The target was a Kazal-like domain-containing protein from Bacteroidota.

Target sequence: MNTLYKYLLFSIIVFIGCSENDSDEVCKGPTMEMPCTKEYRPVCGCDGVTYSNDCVAKSEGIINWTEGVCSN

Starting antibody Fv, with each chain numbered sequentially: VH: EVQLEESGPELVRPGTSVKISCKASGYTFTNYFIGWVKQRPGHGFEWIGDILPAIGETTNNEKFRGKAILTADTSSSTAYMQLSSLTSEDSAVYFCARVAQRSNAMDYWGQGTSVTVSS VL: DIVLTQAAFSNPVTLGASASISCRSSKSVVHPGGNNLLYWYLQKPGQSPQLLIYQASNRFSGAPDRFSGSGSGTDFTLRISRVEAEDVGVYYCAQDLSLPATFGGGTKLEIK

All structures and binding outcomes described here were predicted by computation, and none was measured in an experiment.

## Candidate 1: heavy-chain F29V

Heavy-chain F29, in CDR-H1, had no stable contact with the target. The mutation F29V exchanged its aromatic ring for a smaller, branched side chain. Computed binding went up relative to the starting design, and this candidate became the parent.

V29 did not engage the target either, but heavy-chain E57 now rested against target S52, to which it was already hydrogen-bonded. The benefit was probably indirect, perhaps a small shift in how the heavy-chain loops sat.

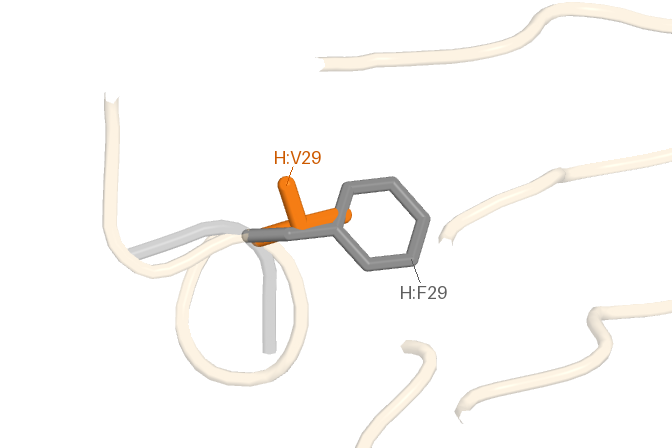
Heavy-chain F29V, with the old side chain in gray and the new one in orange; target residues, blue in these close-ups, are too distant to appear here. Only one of the repeated predictions is pictured each time, with dashes for its possible hydrogen bonds; the text follows the consensus of the predictions, so the two can differ.

## Candidate 2: heavy-chain F33W and N104Q

Heavy-chain F33, in CDR-H1, lay against target K38 and S52. Heavy-chain N104, in CDR-H3, hydrogen-bonded to the backbone of target C36 and K38 and touched T37 and K38. F33W and N104Q enlarged both side chains while keeping their chemical character. The pair was computed to be highly unfavorable, and the parent was kept.

The antibody could not be placed reliably on the target. Extra bulk around target K38 might have been responsible, but this candidate could not show which mutation mattered.

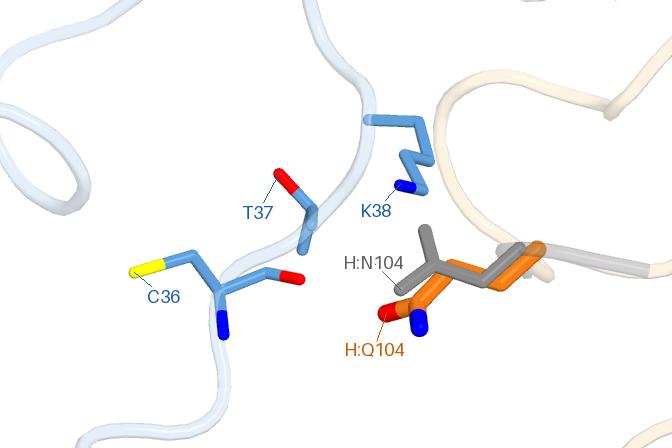
Heavy-chain N104Q beside target C36, T37 and K38.

## Candidate 3: heavy-chain E57D and light-chain S98R

Heavy-chain E57, in CDR-H2, hydrogen-bonded to both the backbone and the side chain of target S52, while light-chain S98, in CDR-L3, only grazed target E33. E57D shortened the acid, and S98R introduced a long, positive side chain. This candidate was predicted to bind much more weakly and was dropped.

No dependable binding arrangement emerged. Aspartate may have fallen short of target S52, or arginine may have fitted poorly near target E33; the effects could not be separated.

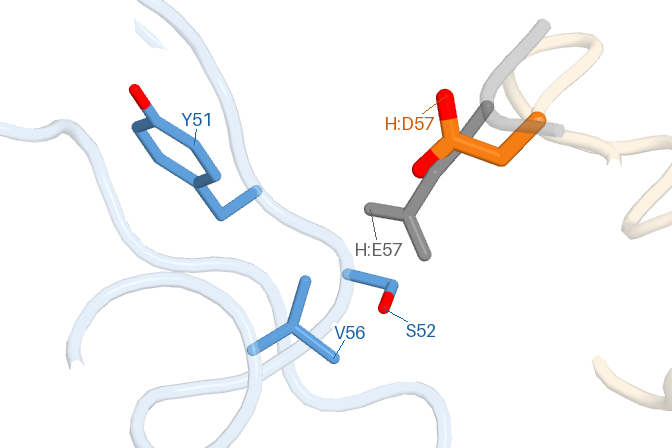
Heavy-chain E57D near target Y51, S52 and V56.

## Candidate 4: light-chain S98F

S98F put an aromatic ring in place of the light-chain serine that brushed target E33. Computed binding went down, so the parent stayed.

F98 found no consistent contact with the target. In this parent, the ring presumably had no surface within easy reach, leaving a hydrophobic group exposed with nothing gained in return.

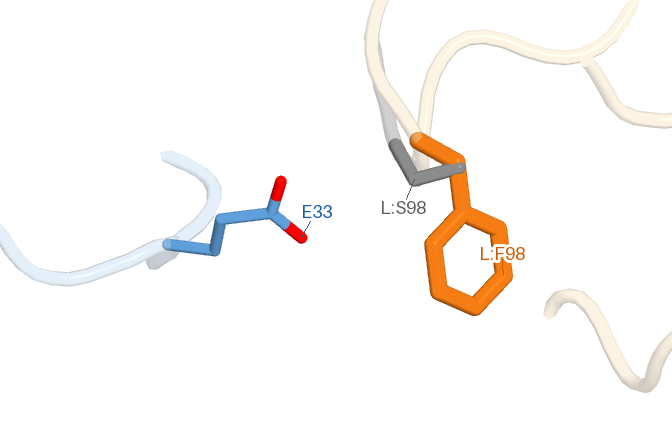
Light-chain S98F near target E33.

## Candidate 5: heavy-chain R102T and light-chain P100R

Heavy-chain R102, in CDR-H3, made only glancing contact with target T37, and light-chain P100, in CDR-L3, had no lasting contact. Together, R102T and P100R were predicted to boost binding, and both were carried forward in the new parent.

The mutated residues themselves engaged the target no more than before, but other light-chain residues did. P32 settled against target P35, D96 formed a salt bridge with target K38, and S98 came to rest on target E33. Replacing the rigid proline may have let CDR-L3 adjust, or removing the heavy-chain arginine may have eased repulsion near target K38. Neither mutation could be credited alone.

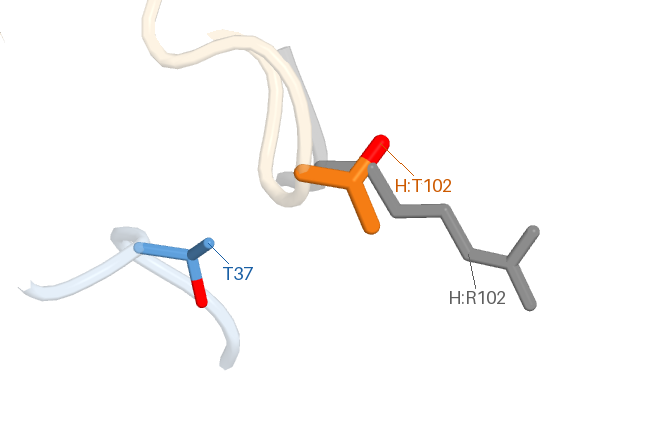
Heavy-chain R102T near target T37.

## Candidate 6: heavy-chain N104Q

N104Q returned by itself, adding a methylene to the heavy-chain amide that hydrogen-bonded to the backbone of target C36 and K38. Computed binding fell sharply, and N104 was retained.

Q104 touched only target T37. The backbone hydrogen bonds were gone, and light-chain S98 lost its contact with target E33. Hydrogen bonds demand particular distances and angles, so the longer side chain probably put the same amide out of register. This mutation could have been enough to explain candidate 2.

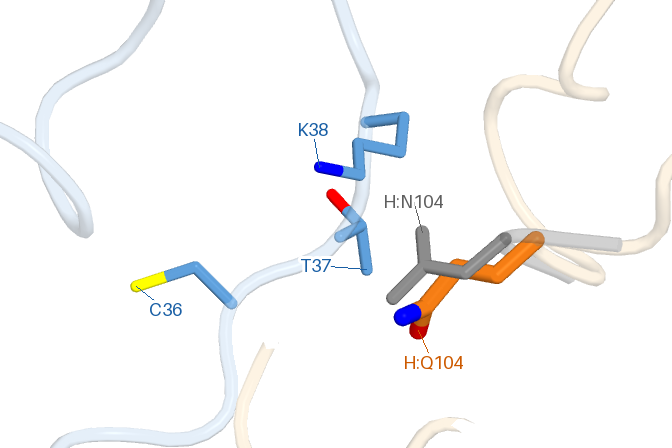
Heavy-chain N104Q with target C36, T37 and K38.

## Candidate 7: heavy-chain V99Y and T102L

In CDR-H3, heavy-chain V99 leaned on target K38, and heavy-chain T102 skimmed target T37. V99Y and T102L made both residues larger. Computed binding was essentially unchanged, and the parent remained.

Y99 still met target K38, L102 reached target E39, and heavy-chain Q101 gained a hydrogen bond to the backbone of target Y40. However, light-chain D96 lost its salt bridge, light-chain S98 left target E33, and light-chain L99 moved from target C36 to E33. Gains on the heavy chain apparently offset losses on the light chain.

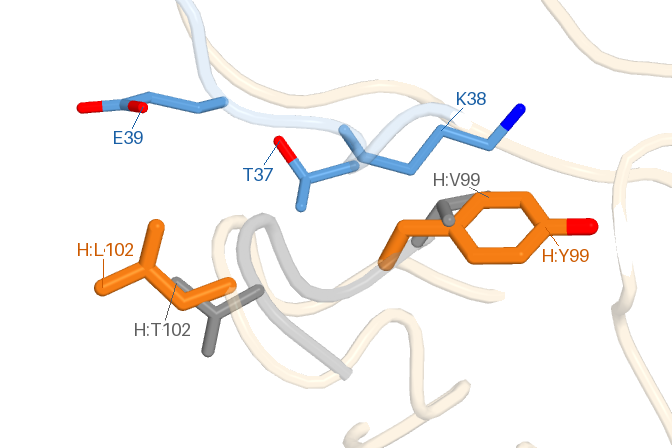
Heavy-chain V99Y and T102L beside target T37, K38 and E39.

## Candidate 8: heavy-chain F33W

F33W alone widened the heavy-chain ring that lay against target K38 and S52. The mutation was computed to be roughly neutral and was not adopted.

W33 touched the same target residues, although heavy-chain E57 no longer sat as snugly against target S52. Either aromatic ring seemed able to support the hydrocarbon part of the lysine. That tolerance pointed further toward N104Q as the main problem in candidate 2.

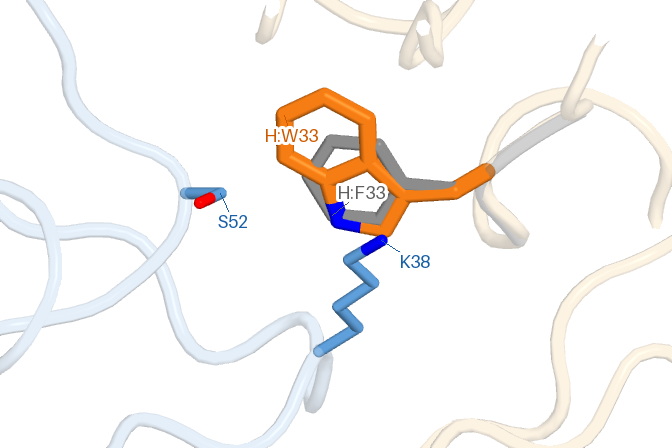
Heavy-chain F33W beside target K38 and S52.

## Candidate 9: light-chain D96M

Light-chain D96, in CDR-L3, formed a salt bridge with target K38. D96M replaced the acid with an uncharged, flexible side chain. The candidate was predicted to bind more weakly and was set aside.

M96 made no persistent target contact. Light-chain S98 also let go of target E33, and light-chain L99 of target C36 and K38. The cost probably reflected a broader loosening of CDR-L3 as well as the missing charge pair.

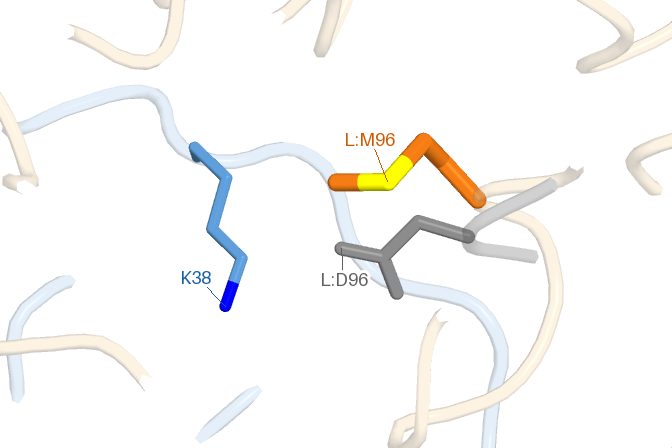
Light-chain D96M near target K38.

## Candidate 10: light-chain S98F

S98F was tried again, now in a parent where light-chain S98 rested on target E33. The mutation was computed to be favorable, and this candidate became the parent.

F98 spread across target E33, M34 and P35. Methionine, proline and the hydrocarbon stem of glutamate all offer surfaces that suit an aromatic ring. The only differences from candidate 4 were heavy-chain R102T and light-chain P100R, which had probably brought CDR-L3 into position to use this patch. The same mutation could thus have opposite predicted effects in different parents.

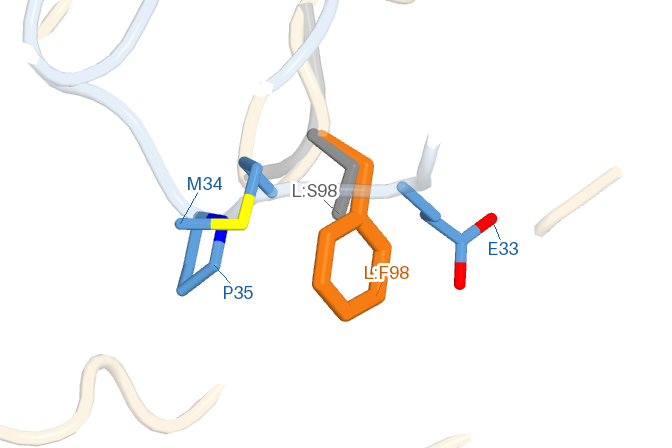
Light-chain S98F with target E33, M34 and P35.

## Candidate 11: heavy-chain N104G and light-chain L99F

N104G removed the heavy-chain side chain that hydrogen-bonded to target C36 and K38. L99F enlarged a light-chain leucine that nestled against the same target residues. The combination was predicted to diminish binding severely, leaving the parent in place.

The predicted placement of the antibody was too uncertain to read contacts from. Losing the asparagine was a plausible cause, given candidate 6, although crowding by the phenylalanine could also have contributed.

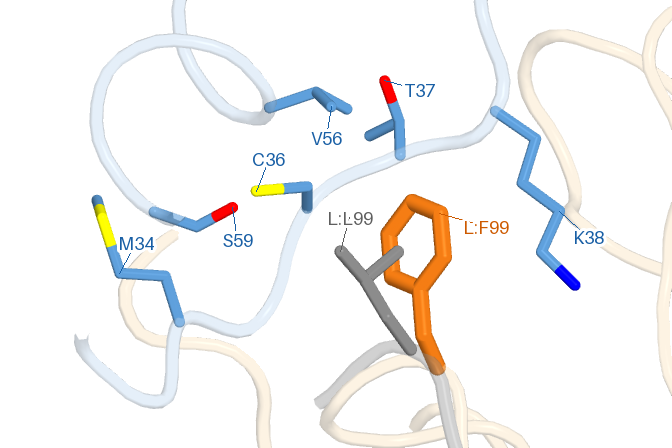
Light-chain L99F amid target M34, C36, T37, K38, V56 and S59.

## Candidate 12: heavy-chain D50N

Heavy-chain D50, in CDR-H2, formed a salt bridge with target K38. D50N removed the charge while preserving the size and shape. Computed binding stayed about level, and the parent kept D50.

N50 made only faint contact with the lysine. The salt bridge therefore seemed dispensable in this parent, perhaps because light-chain D96 still supplied a negative partner for target K38.

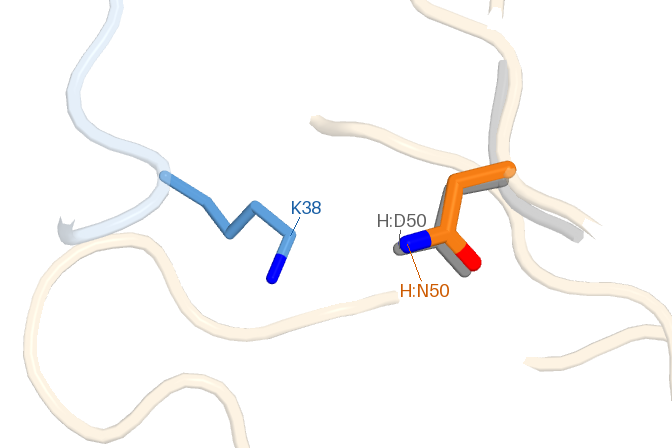
Heavy-chain D50N near target K38.

## Candidate 13: heavy-chain D50G and I55N

D50G removed the heavy-chain side chain paired with target K38. I55N put a polar amide in place of the CDR-H2 isoleucine that covered target Y40, T50, Y51 and S52. Computed binding went down steeply, and neither mutation was kept.

G50 had no regular target contact, and N55 traded the broad packing for a hydrogen bond to the backbone of target T50. Heavy-chain F33 lost touch with target S52, and heavy-chain N104 no longer lay against target K38. New contacts from heavy-chain Q101 to target Y40, and a salt bridge from light-chain R100 to target E33, did not compensate. Since D50N had been tolerated, lost hydrophobic packing was a likely cause, but glycine could also have left a gap or loosened the structure.

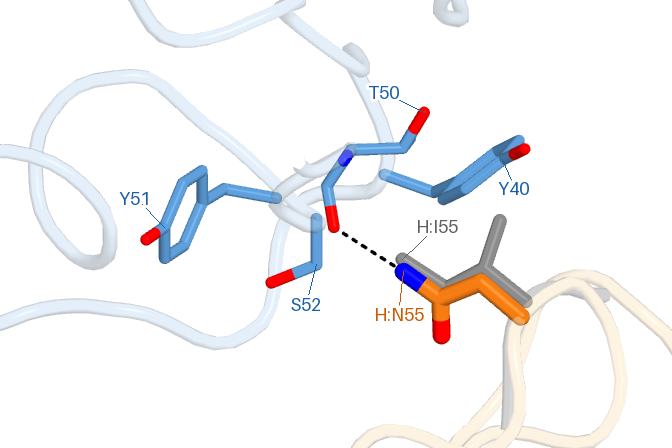
Heavy-chain I55N beside target Y40, T50, Y51 and S52.

## Candidate 14: heavy-chain Q101N

Heavy-chain Q101, in CDR-H3, made backbone-to-backbone hydrogen bonds with target K38 and E39 and also lay against both. Q101N shortened its side chain. The mutation was computed to be unfavorable, so the parent was unchanged.

N101 preserved the backbone hydrogen bonds and the contact with target E39, but no longer packed against target K38. Glutamine's extra length probably helped to enclose the lysine.

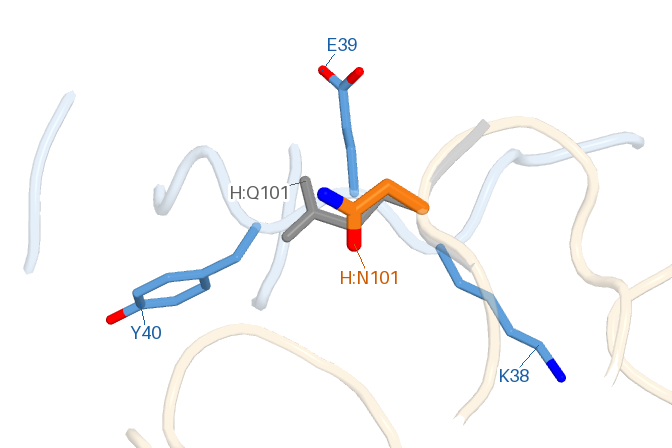
Heavy-chain Q101N with target K38, E39 and Y40.

## Candidate 15: heavy-chain N104L and light-chain L97I

N104L replaced the heavy-chain amide that bonded to the target backbone with a nonpolar group of similar shape. L97I shifted the branch point of a light-chain leucine resting on target P35. This candidate was predicted to bind far more weakly and was discarded.

I97 still touched target P35, and L104 still touched target T37 and K38, but the hydrogen bonds from position 104 had vanished. As with N104Q, packing apparently could not substitute for them, though a contribution from L97I could not be excluded.

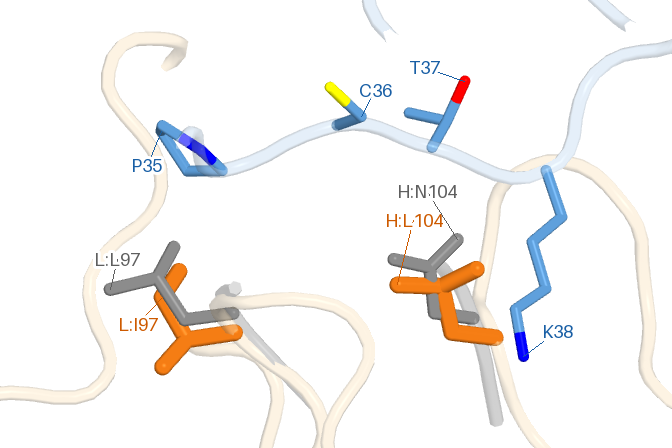
Heavy-chain N104L and light-chain L97I beside target P35, C36, T37 and K38.

## Candidate 16: heavy-chain F33G

F33G stripped away the heavy-chain ring that contacted target K38 and S52. Computed binding dropped greatly, and F33 stayed.

The complex no longer had a well-defined predicted arrangement. Because tryptophan had been tolerated here, the position seemed to need a substantial side chain, with glycine probably leaving a hollow beside the target lysine.

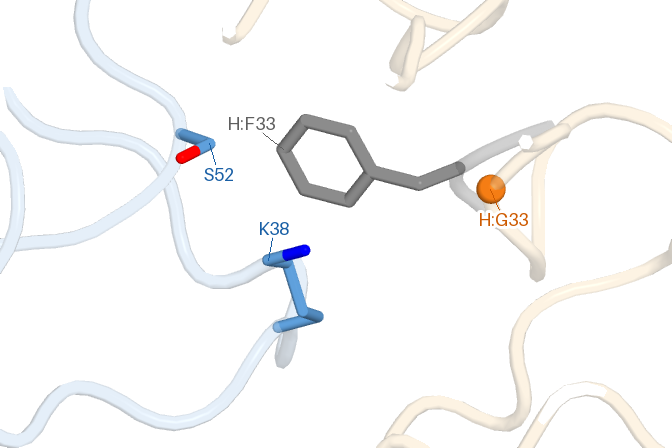
Heavy-chain F33G, with the variant overlaid on the parent's pose, beside target K38 and S52.

## Candidate 17: heavy-chain A100V and light-chain K27E

Heavy-chain A100, in CDR-H3, lightly touched target K38, and light-chain K27, in CDR-L1, lightly touched target E33. A100V added bulk, while K27E reversed a charge. The pair was computed to be strongly unfavorable and was not carried forward.

No trustworthy binding geometry was obtained, and the slight original contacts did not explain so large an effect. Valine might have distorted CDR-H3, or glutamate might have repelled target E33.

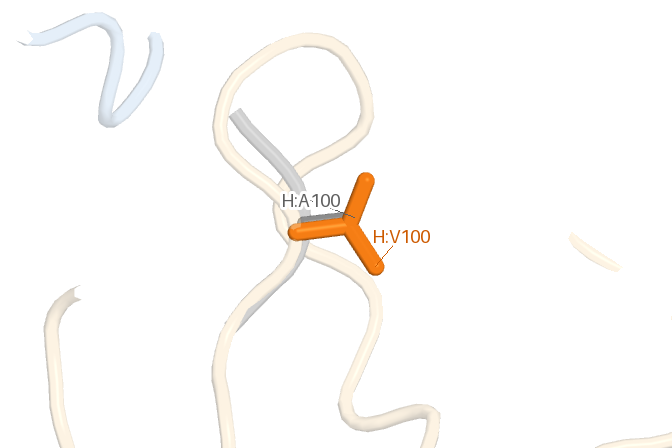
Heavy-chain A100V, with no target residue close enough to be shown.

## Candidate 18: light-chain F98R

Light-chain F98 covered target E33, M34 and P35. F98R exchanged the ring for a positively charged side chain. It was predicted to diminish binding markedly, and the parent was retained.

R98 formed a salt bridge with target E33 and still touched E33 and M34, but it lost P35. An exposed charge pair competes with water and probably could not repay the loss of aromatic packing. Arginine at this position had also been part of candidate 3.

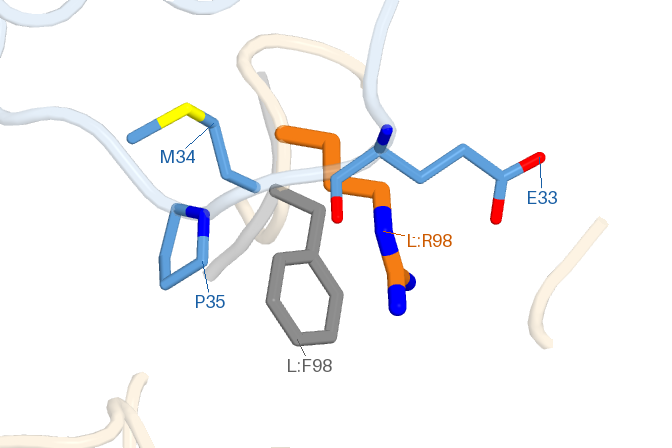
Light-chain F98R with target E33, M34 and P35.

## The resulting design

The best design overall was candidate 10, carrying heavy-chain F29V and R102T with light-chain S98F and P100R. It was predicted to bind much more tightly than the starting antibody, with moderate confidence in the modelled interface.

Final sequence: VH: EVQLEESGPELVRPGTSVKISCKASGYTVTNYFIGWVKQRPGHGFEWIGDILPAIGETTNNEKFRGKAILTADTSSSTAYMQLSSLTSEDSAVYFCARVAQTSNAMDYWGQGTSVTVSS VL: DIVLTQAAFSNPVTLGASASISCRSSKSVVHPGGNNLLYWYLQKPGQSPQLLIYQASNRFSGAPDRFSGSGSGTDFTLRISRVEAEDVGVYYCAQDLFLRATFGGGTKLEIK

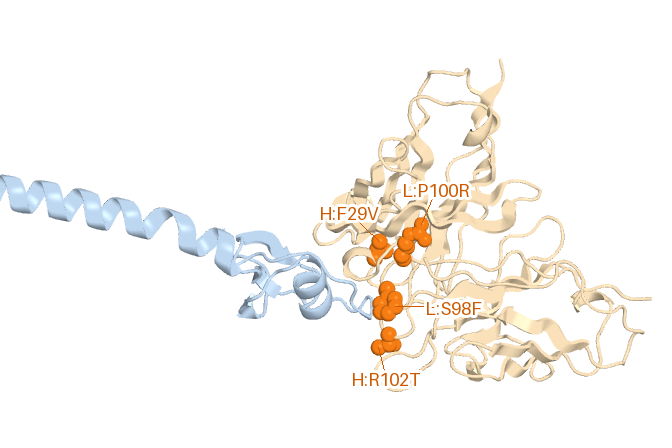
The whole final complex, with the target in pale blue, the antibody in pale orange and the side chains that differ from the start as orange spheres.

## What this target wanted from a binder

The predictions favored a close fit around the target loop from E33 to Y40, centered on K38. Heavy-chain position 104 needed asparagine to bond with that loop's backbone, and every candidate that replaced it fared far worse. Around the lysine, the predictions favored an aromatic ring at heavy-chain 33, glutamine over asparagine at heavy-chain 101, and aspartate over methionine at light-chain 96. The charge at heavy-chain 50 appeared optional.

On either side, hydrophobic cover was favored. Phenylalanine at light-chain 98 suited target E33, M34 and P35, but only once heavy-chain T102 and light-chain R100 were present. Heavy-chain I55 over target Y40 and T50 to S52, and heavy-chain E57 bonded to target S52, also looked worth preserving, although each was changed only alongside another mutation.

The predictions argued against changing the reach of a well-placed amide, hollowing out the space beside target K38, or giving up broad packing for an isolated polar contact.